# Side-chain swaps in a minibinder for UPF0201 protein EYP68_01055

The target was UPF0201 protein EYP68_01055 from Thermoproteota archaeon.

Target sequence: MSEDRFEVEVETPLYPTESKDAVIRAILNIVPAEIEEIKMIEGNPPLLLLKKRGHEALMKIHHLLRRERILDTARDMLIFSMKRSGMMTLLLHKQAAYLGELRLCTSEEESPLGAIKVRLTFKGDVSLFLDWLTPKTVSGRVQKEVKISELIESKISEGYS

Starting binder: SREERRALLLEYRRRIEAAFDEVERELRAKIAESGSERARVELRALRRRRRGFLRWVEERLRR

Predicted starting complex, target first:
């Protein structure tokens, strides 16, 4: 394990019409954490924020992307967001997350009480990271899947040349 | 299970609708007291979020 190569930041608004416990449930269905790790940032509306390091923080997302059969869509979103803002980002439907589902949104307004925003950072070969998390598929089948051990053992300094 | 997820969704709807009712009452009271334009804008936004939430619930229940 390269302990600090992976960073995950989760952010979502807490509207007055939502209970904090329900929004925490939605977050925890996506990224494992202790409740105490989720911080509330004052605002109108307030924001719930979770920041985690390590590949373990991504294992629920890794599983859910396959279960929901949305690997290609998620890959496209991560590549698009990286090109637009320099940050790999997924937008998730908050109410679906409350039910334990991972549903991608193309805009924040598709999630009626705000979206869950997940920002991903990886030190190293981003293409290899994408091949691990969101491998390409043909007819719904993953063709080549990078193992987490291969990603962890990959060189940090060779991410771009 | 499917039945358990449906029960969870219906309870979630009940809780959120009750909270919408409460916040809407508060905003209507502010409008009645002072004519607050900020409260009027906020109430319209609240109602849009409520309609979107309920629409999602209805779509989800049909699946």

All structures and outcomes described here were predicted by computation, and none was measured in an experiment.

## The target loops around T17 and L113

When I16Q+R49Q was applied to the starting binder, contact with the target was predicted to strengthen. On binder helix 1, I16 had packed against target L113, whereas Q16 hydrogen-bonded to the backbone of target T17. On helix 2, R49 had lain against target Y15 and L113, and Q49 kept only L113. An amide can pair with exposed loop backbone as isoleucine cannot, which may explain the gain, although neither swap was tested alone. This candidate became the reference, the best design so far and the base for further swaps.

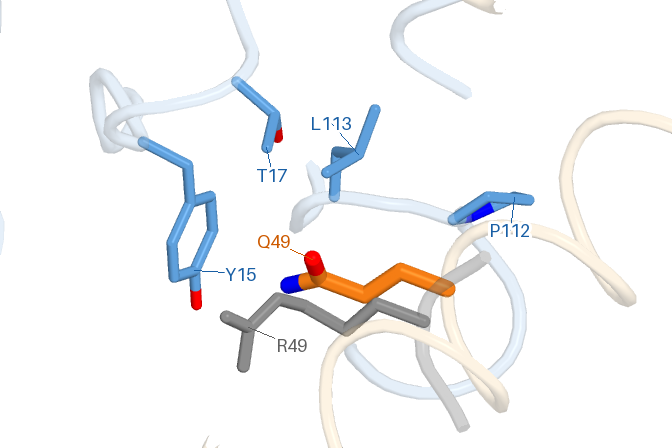
R49Q is shown with target Y15, T17, P112 and L113, with the old side chain in gray, the new one in orange and target residues in blue. Here and below, any dashes link polar atoms that lie close in one sampled model; only those that persist from model to model count as bonds in the text.

Predicted binding after L46N+R55A was on par with that of the reference. Leucine and asparagine at binder position 46 both only grazed target T17, and position 55 had no stable contact with either side chain. These helix 2 sites seemed too peripheral to matter much, and the swaps were not kept.

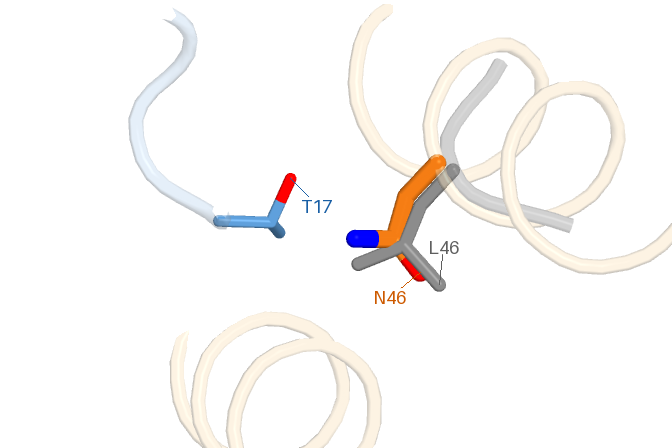
L46N is shown with target T17.

## The helical patch around Q95 and L99 and its neighboring loops

Applied to the reference, L8M was predicted to be binding-neutral. Methionine on helix 1 packed against target R25, Y98 and L99, just as leucine had. The patch apparently accepted either medium-sized nonpolar side chain, and L8 stayed.

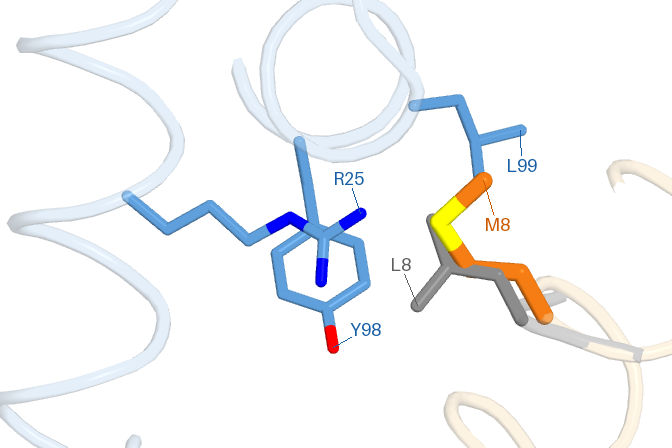
L8M is shown with target R25, Y98 and L99.

With F20Y+E59D, contact with the target was predicted to weaken sharply. Binder F20 had bridged target T17 and L113, but Y20 retained only T17. On helix 2, D59 lost the faint contact that E59 had made with target R103, and binder R60 no longer packed on target L99. The added hydroxyl at position 20 may have suited the nonpolar L113 poorly, though the shorter acid could also have contributed. Both swaps were dropped.

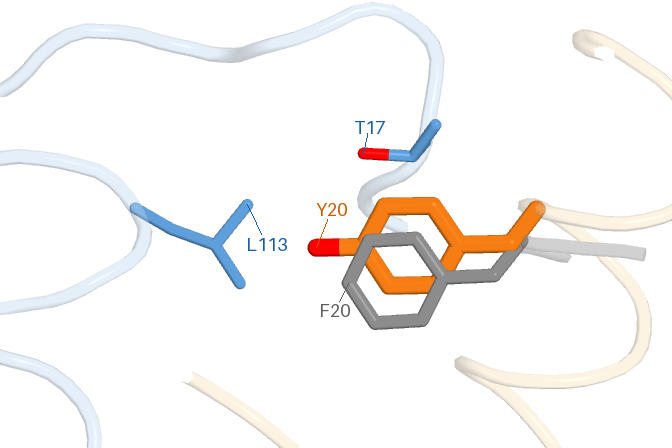
F20Y is shown with target T17 and L113.

Modelled binding after Q49Y+W56S was far worse than that of the reference. Binder Q49 had rested on target L113, and W56 had covered target H93, Q95, A96 and L99. The candidate could not be placed on the target with confidence, so its new contacts were unknown, and it was discarded. Serine could hardly replace the broad surface of tryptophan, but the bulkier ring at position 49 may have shared the blame.

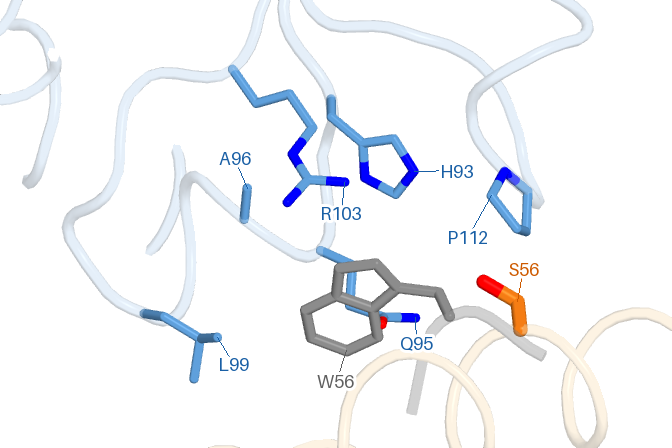
W56S is shown with target H93, Q95, A96, L99, R103 and P112.

F53M+R63Q was predicted to disfavor binding. The ring of binder F53 on helix 2 had packed against target Q95, while M53 only skimmed target P112 and L113. At the binder's C-terminus, Q63 gave up the marginal contact of R63 with target E101. Binder Y12 gained a hydrogen bond to target Q95, but binder R60 lost its packing on target L99. Losing a flat ring against Q95 was one plausible cause, and the pair was rejected.

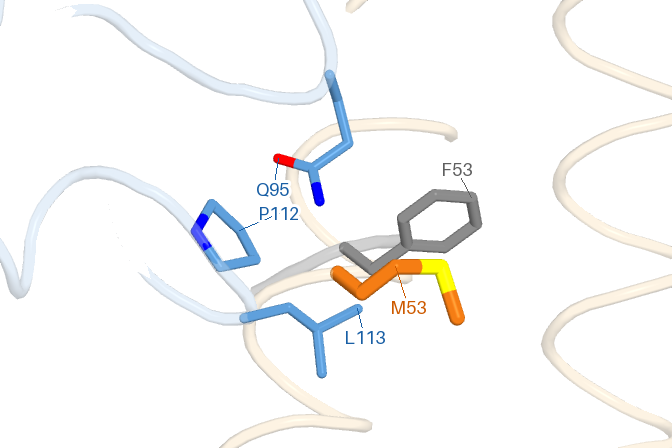
F53M is shown with target Q95, P112 and L113.

## The rim near Y15 and P16 and the binder's N-terminus

When E22R+A45Q was introduced, contact with the target was expected to strengthen. Neither original residue had touched the target consistently. R22 on binder helix 1 now just reached target P16, and Q45 on helix 2 just reached target Y15. Longer side chains may have extended the interface, and the charge reversal may have suited a loop that carries target E18, but such light contacts did not establish a cause. The candidate became the reference.

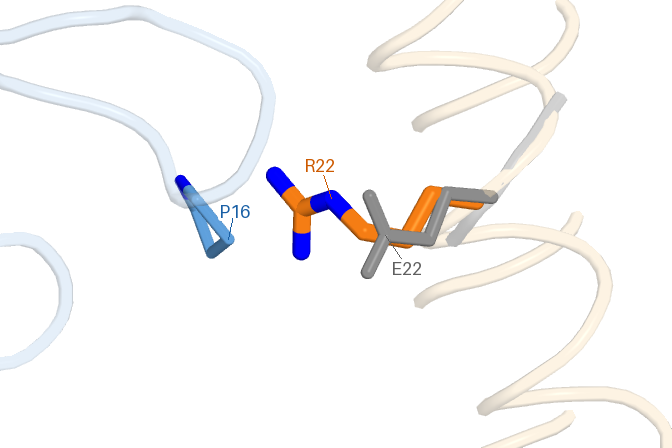
E22R is shown with target P16.

Computed binding after R38K+Q45R matched that of the reference. On helix 2, K38 brushed target N44 as R38 had, and R45 packed against target Y15 more fully than Q45. Arginine often lies well against aromatic rings, but the added contact brought no net gain, so the reference stood.

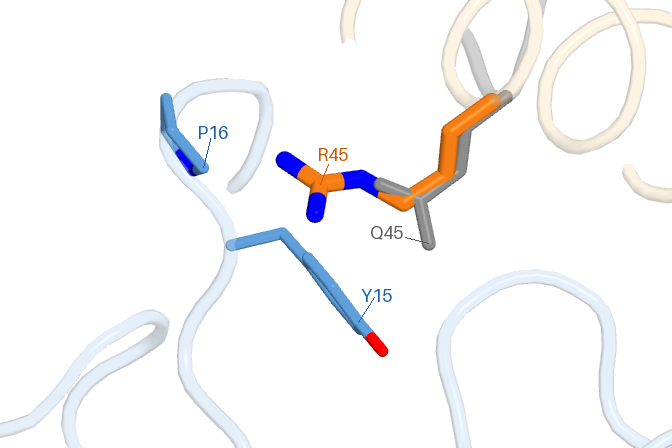
Q45R is shown with target Y15 and P16.

S1G was predicted to be neutral for binding. The binder's first residue lay outside the helices and formed no lasting target contact as either serine or glycine. Serine was retained.

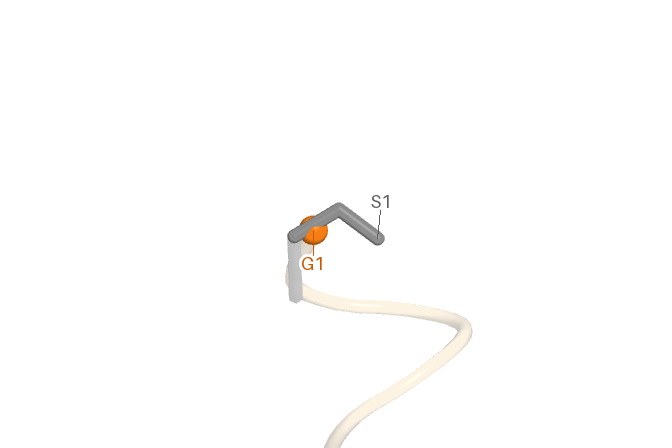
S1G is shown with no target residue near enough to be drawn.

## E101 and the R25, Y98 and L99 patch

When R5A was applied, contact with the target was predicted to persist unchanged. Binder R5 on helix 1 had formed a salt bridge with target E101, whereas A5 merely grazed target L99. Binder R63 gained a salt bridge to E101 and no longer sat close to the like charge of target R103. This handover may have offset the loss. The swap was not adopted.

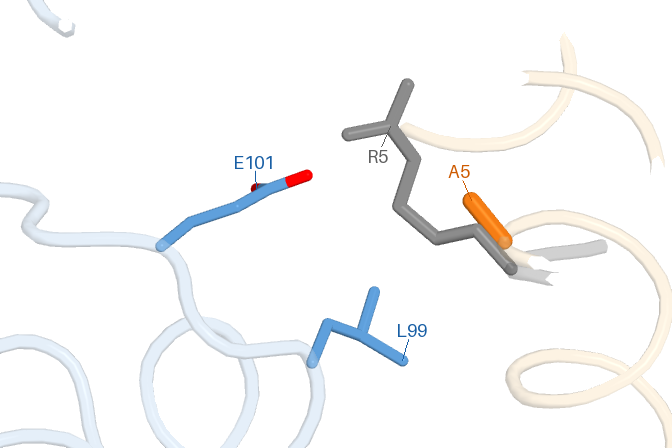
R5A is shown with target L99 and E101.

Predicted binding after L8E+F20L was worse than that of the reference. Binder E8 formed a salt bridge with target R25 in place of leucine's packing on R25, Y98 and L99. Binder L20 kept target T17 but lost target L113, as tyrosine had at that position. Binder R5 also lost its bridge to target E101, and binder L9 its packing on target L99. The new charge pair apparently did not repay the nonpolar contact lost across these sites, and the candidate was set aside.

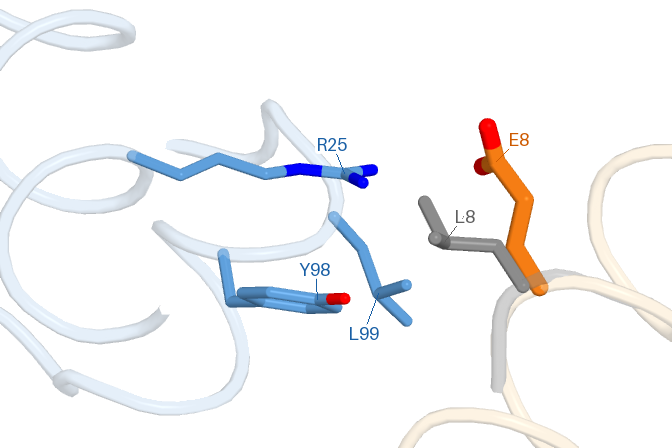
L8E is shown with target R25, Y98 and L99.

Applied to the reference, L8A+F53Q was predicted to disfavor binding strongly. Binder A8 was too short to do more than skim target R25, Y98 and L99. Binder Q53 still packed on target Q95 and added a hydrogen bond to it, which did not rescue the candidate. Removing two substantial nonpolar side chains probably caused the decline, though their shares could not be separated. Neither swap was kept.

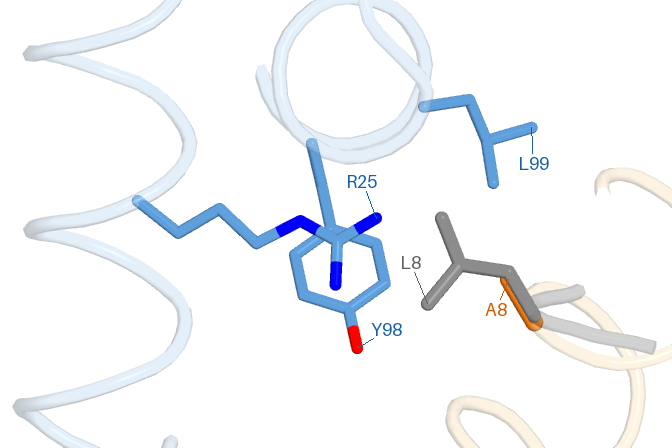
L8A is shown with target R25, Y98 and L99.

With R5Y+R60I, contact with the target was expected to hold steady. Binder Y5 packed on target L99 instead of pairing with target E101. On helix 2, R60 had both packed on L99 and paired with E101, while I60 touched each only lightly. Binder R63 again formed a salt bridge to E101, suggesting that several arginines could serve this acid and that Y5 made up some of the lost packing. The reference was unchanged.

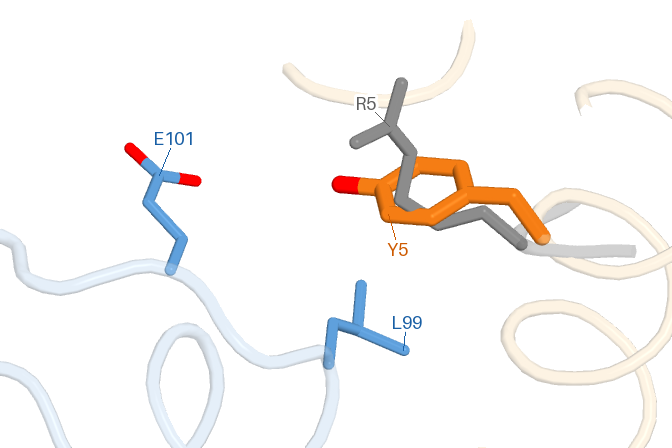
R5Y is shown with target L99 and E101.

## Q95 and the P112–L113 loop

Modelled binding after R5E+F53W was comparable to that of the reference. Binder E5 made no persistent target contact, and binder R63 once more paired with target E101. Binder W53 preserved the packing on target Q95 and extended it to target P112. The larger ring appeared to be accommodated, but the pair offered no advantage and was not carried forward.

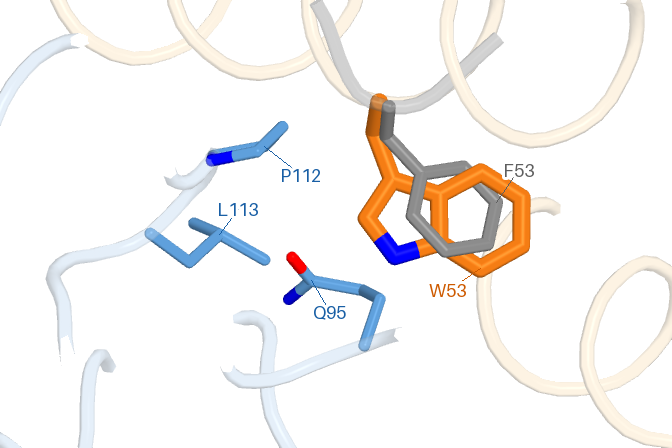
F53W is shown with target Q95, P112 and L113.

On its own, F53Y was predicted to be binding-neutral. Binder Y53 packed on target L113 rather than Q95. Meanwhile, binder Y12 gained a hydrogen bond to target Q95 and packing on target A22, and binder R5 packed on target L99. With the methionine and glutamine results, this suggested that an aromatic ring at position 53 mattered more than its exact partner. F53 remained.

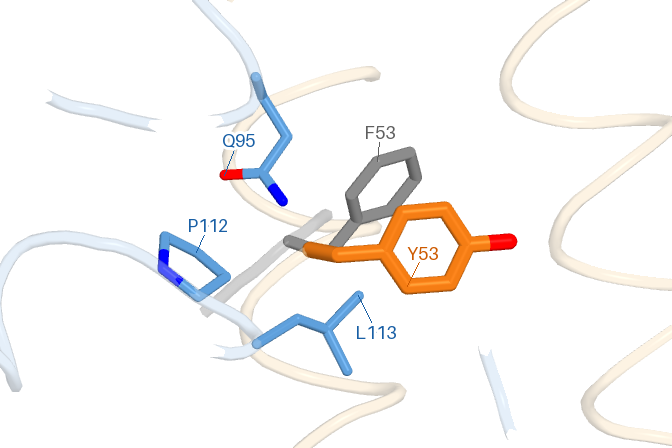
F53Y is shown with target Q95, P112 and L113.

When Q49W was applied, the hold on the target was predicted to weaken. Binder Q49 had packed only on target L113, whereas W49 spread over target Y15, P112 and L113. Binder R22 also gained a hydrogen bond to the backbone of target P16, binder R60 packed on target E101, and binder R63 was no longer near target R103. These seemingly favorable changes did not explain the decline. Tyrosine here had also been part of a poorer candidate, so bulky rings may fit awkwardly between these loops. Q49 was retained.

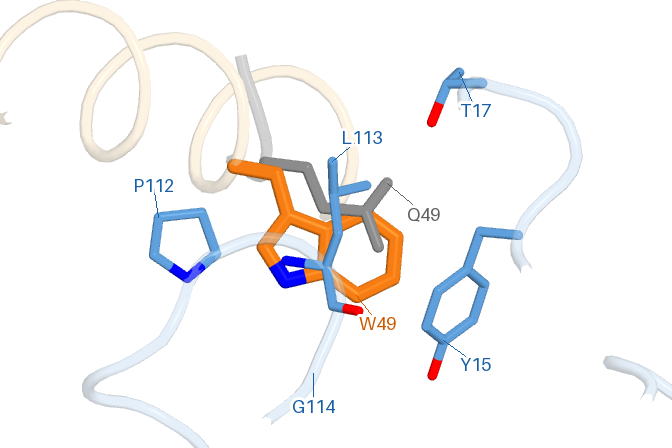
Q49W is shown with target Y15, T17, P112, L113 and G114.

## T17 and the edge at R103

Computed binding after A19G was better than that of the reference. Binder A19 on helix 1 had packed on target T17, which G19 only brushed. However, binder Q16 gained packing on target E18 and L113, and binder Y12 gained a hydrogen bond to target Q95. Glycine usually costs helix stability, but removing the methyl group may have let the helix settle closer to the T17 loop. This candidate became the reference.

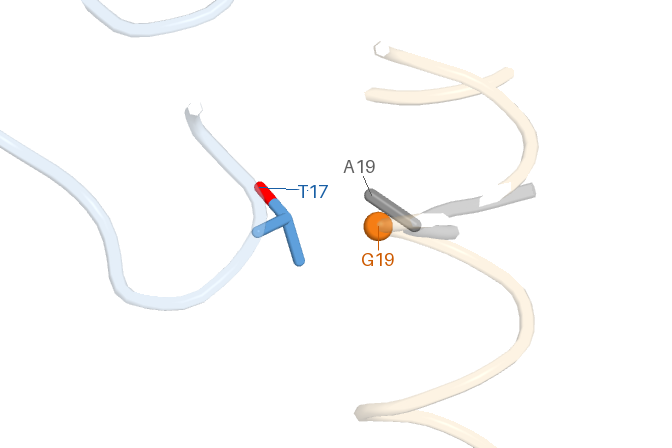
A19G is shown with target T17.

Applied to that reference, E59Y was predicted to leave binding about the same. Binder Y59, like E59, made only glancing contact with target R103. Binder L9 lost its packing on target L99, while binder R63 no longer lay near the positive R103. An acid therefore seemed unnecessary at position 59, and the swap was not kept.

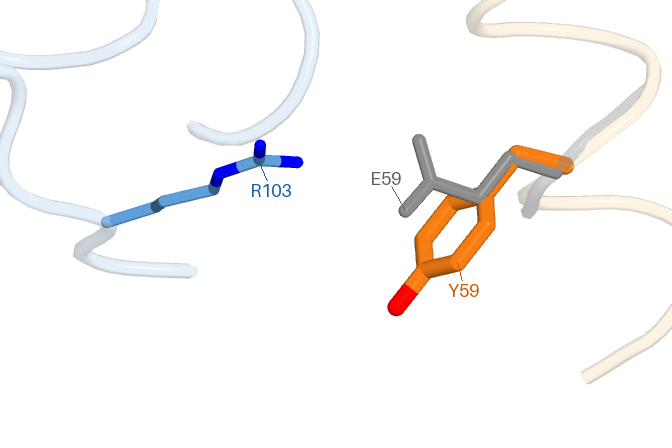
E59Y is shown with target R103.

## The resulting binder and the target's preferences

The best design carried I16Q+A19G+E22R+A45Q+R49Q. It was predicted to bind far better than the starting binder, and its interface was modelled with confidence.

Final binder: SREERRALLLEYRRRQEAGFDRVERELRAKIAESGSERARVELRQLRRQRRGFLRWVEERLRR

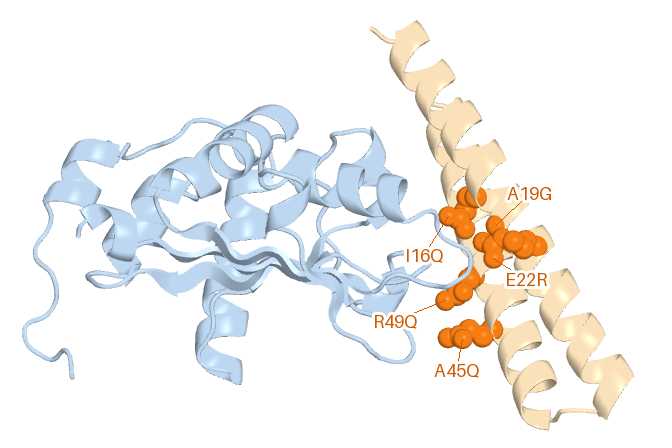
The whole final complex is shown with the target in pale blue, the binder in pale orange and the side chains that differ from the start as orange spheres.

The predictions favored nonpolar coverage of the target's helical patch. This meant leucine or methionine at binder position 8 against target R25, Y98 and L99, an aromatic ring at 53 near target Q95, and tryptophan at 56 over target H93, Q95 and L99. The evidence for needing rings at 53 and 56 came from paired swaps. Binder L9 and Y12 also lined this patch, and binder R15 engaged target S19 and D21, but these three were never varied.

Along the target loops, the predictions favored glutamine at binder positions 16 and 49, glycine at 19, and phenylalanine at 20 spanning target T17 and L113. In the final model, binder Q16 and R22 hydrogen-bonded to the backbone of target T17 and P16, respectively, while binder V23 and L46 packed on the same loop. Target E101 paired with binder R60 and R63, although the arginines at 5 and 60 appeared replaceable when R63 was available.

The predictions argued against tryptophan at binder position 49. Less directly, because these came in pairs, they also disfavored tyrosine at 49, alanine or glutamate at 8, tyrosine or leucine at 20, methionine or glutamine at 53, and serine at 56. Candidates that gave up nonpolar bulk on the helical patch were predicted to bind less well even when they gained a salt bridge or hydrogen bond.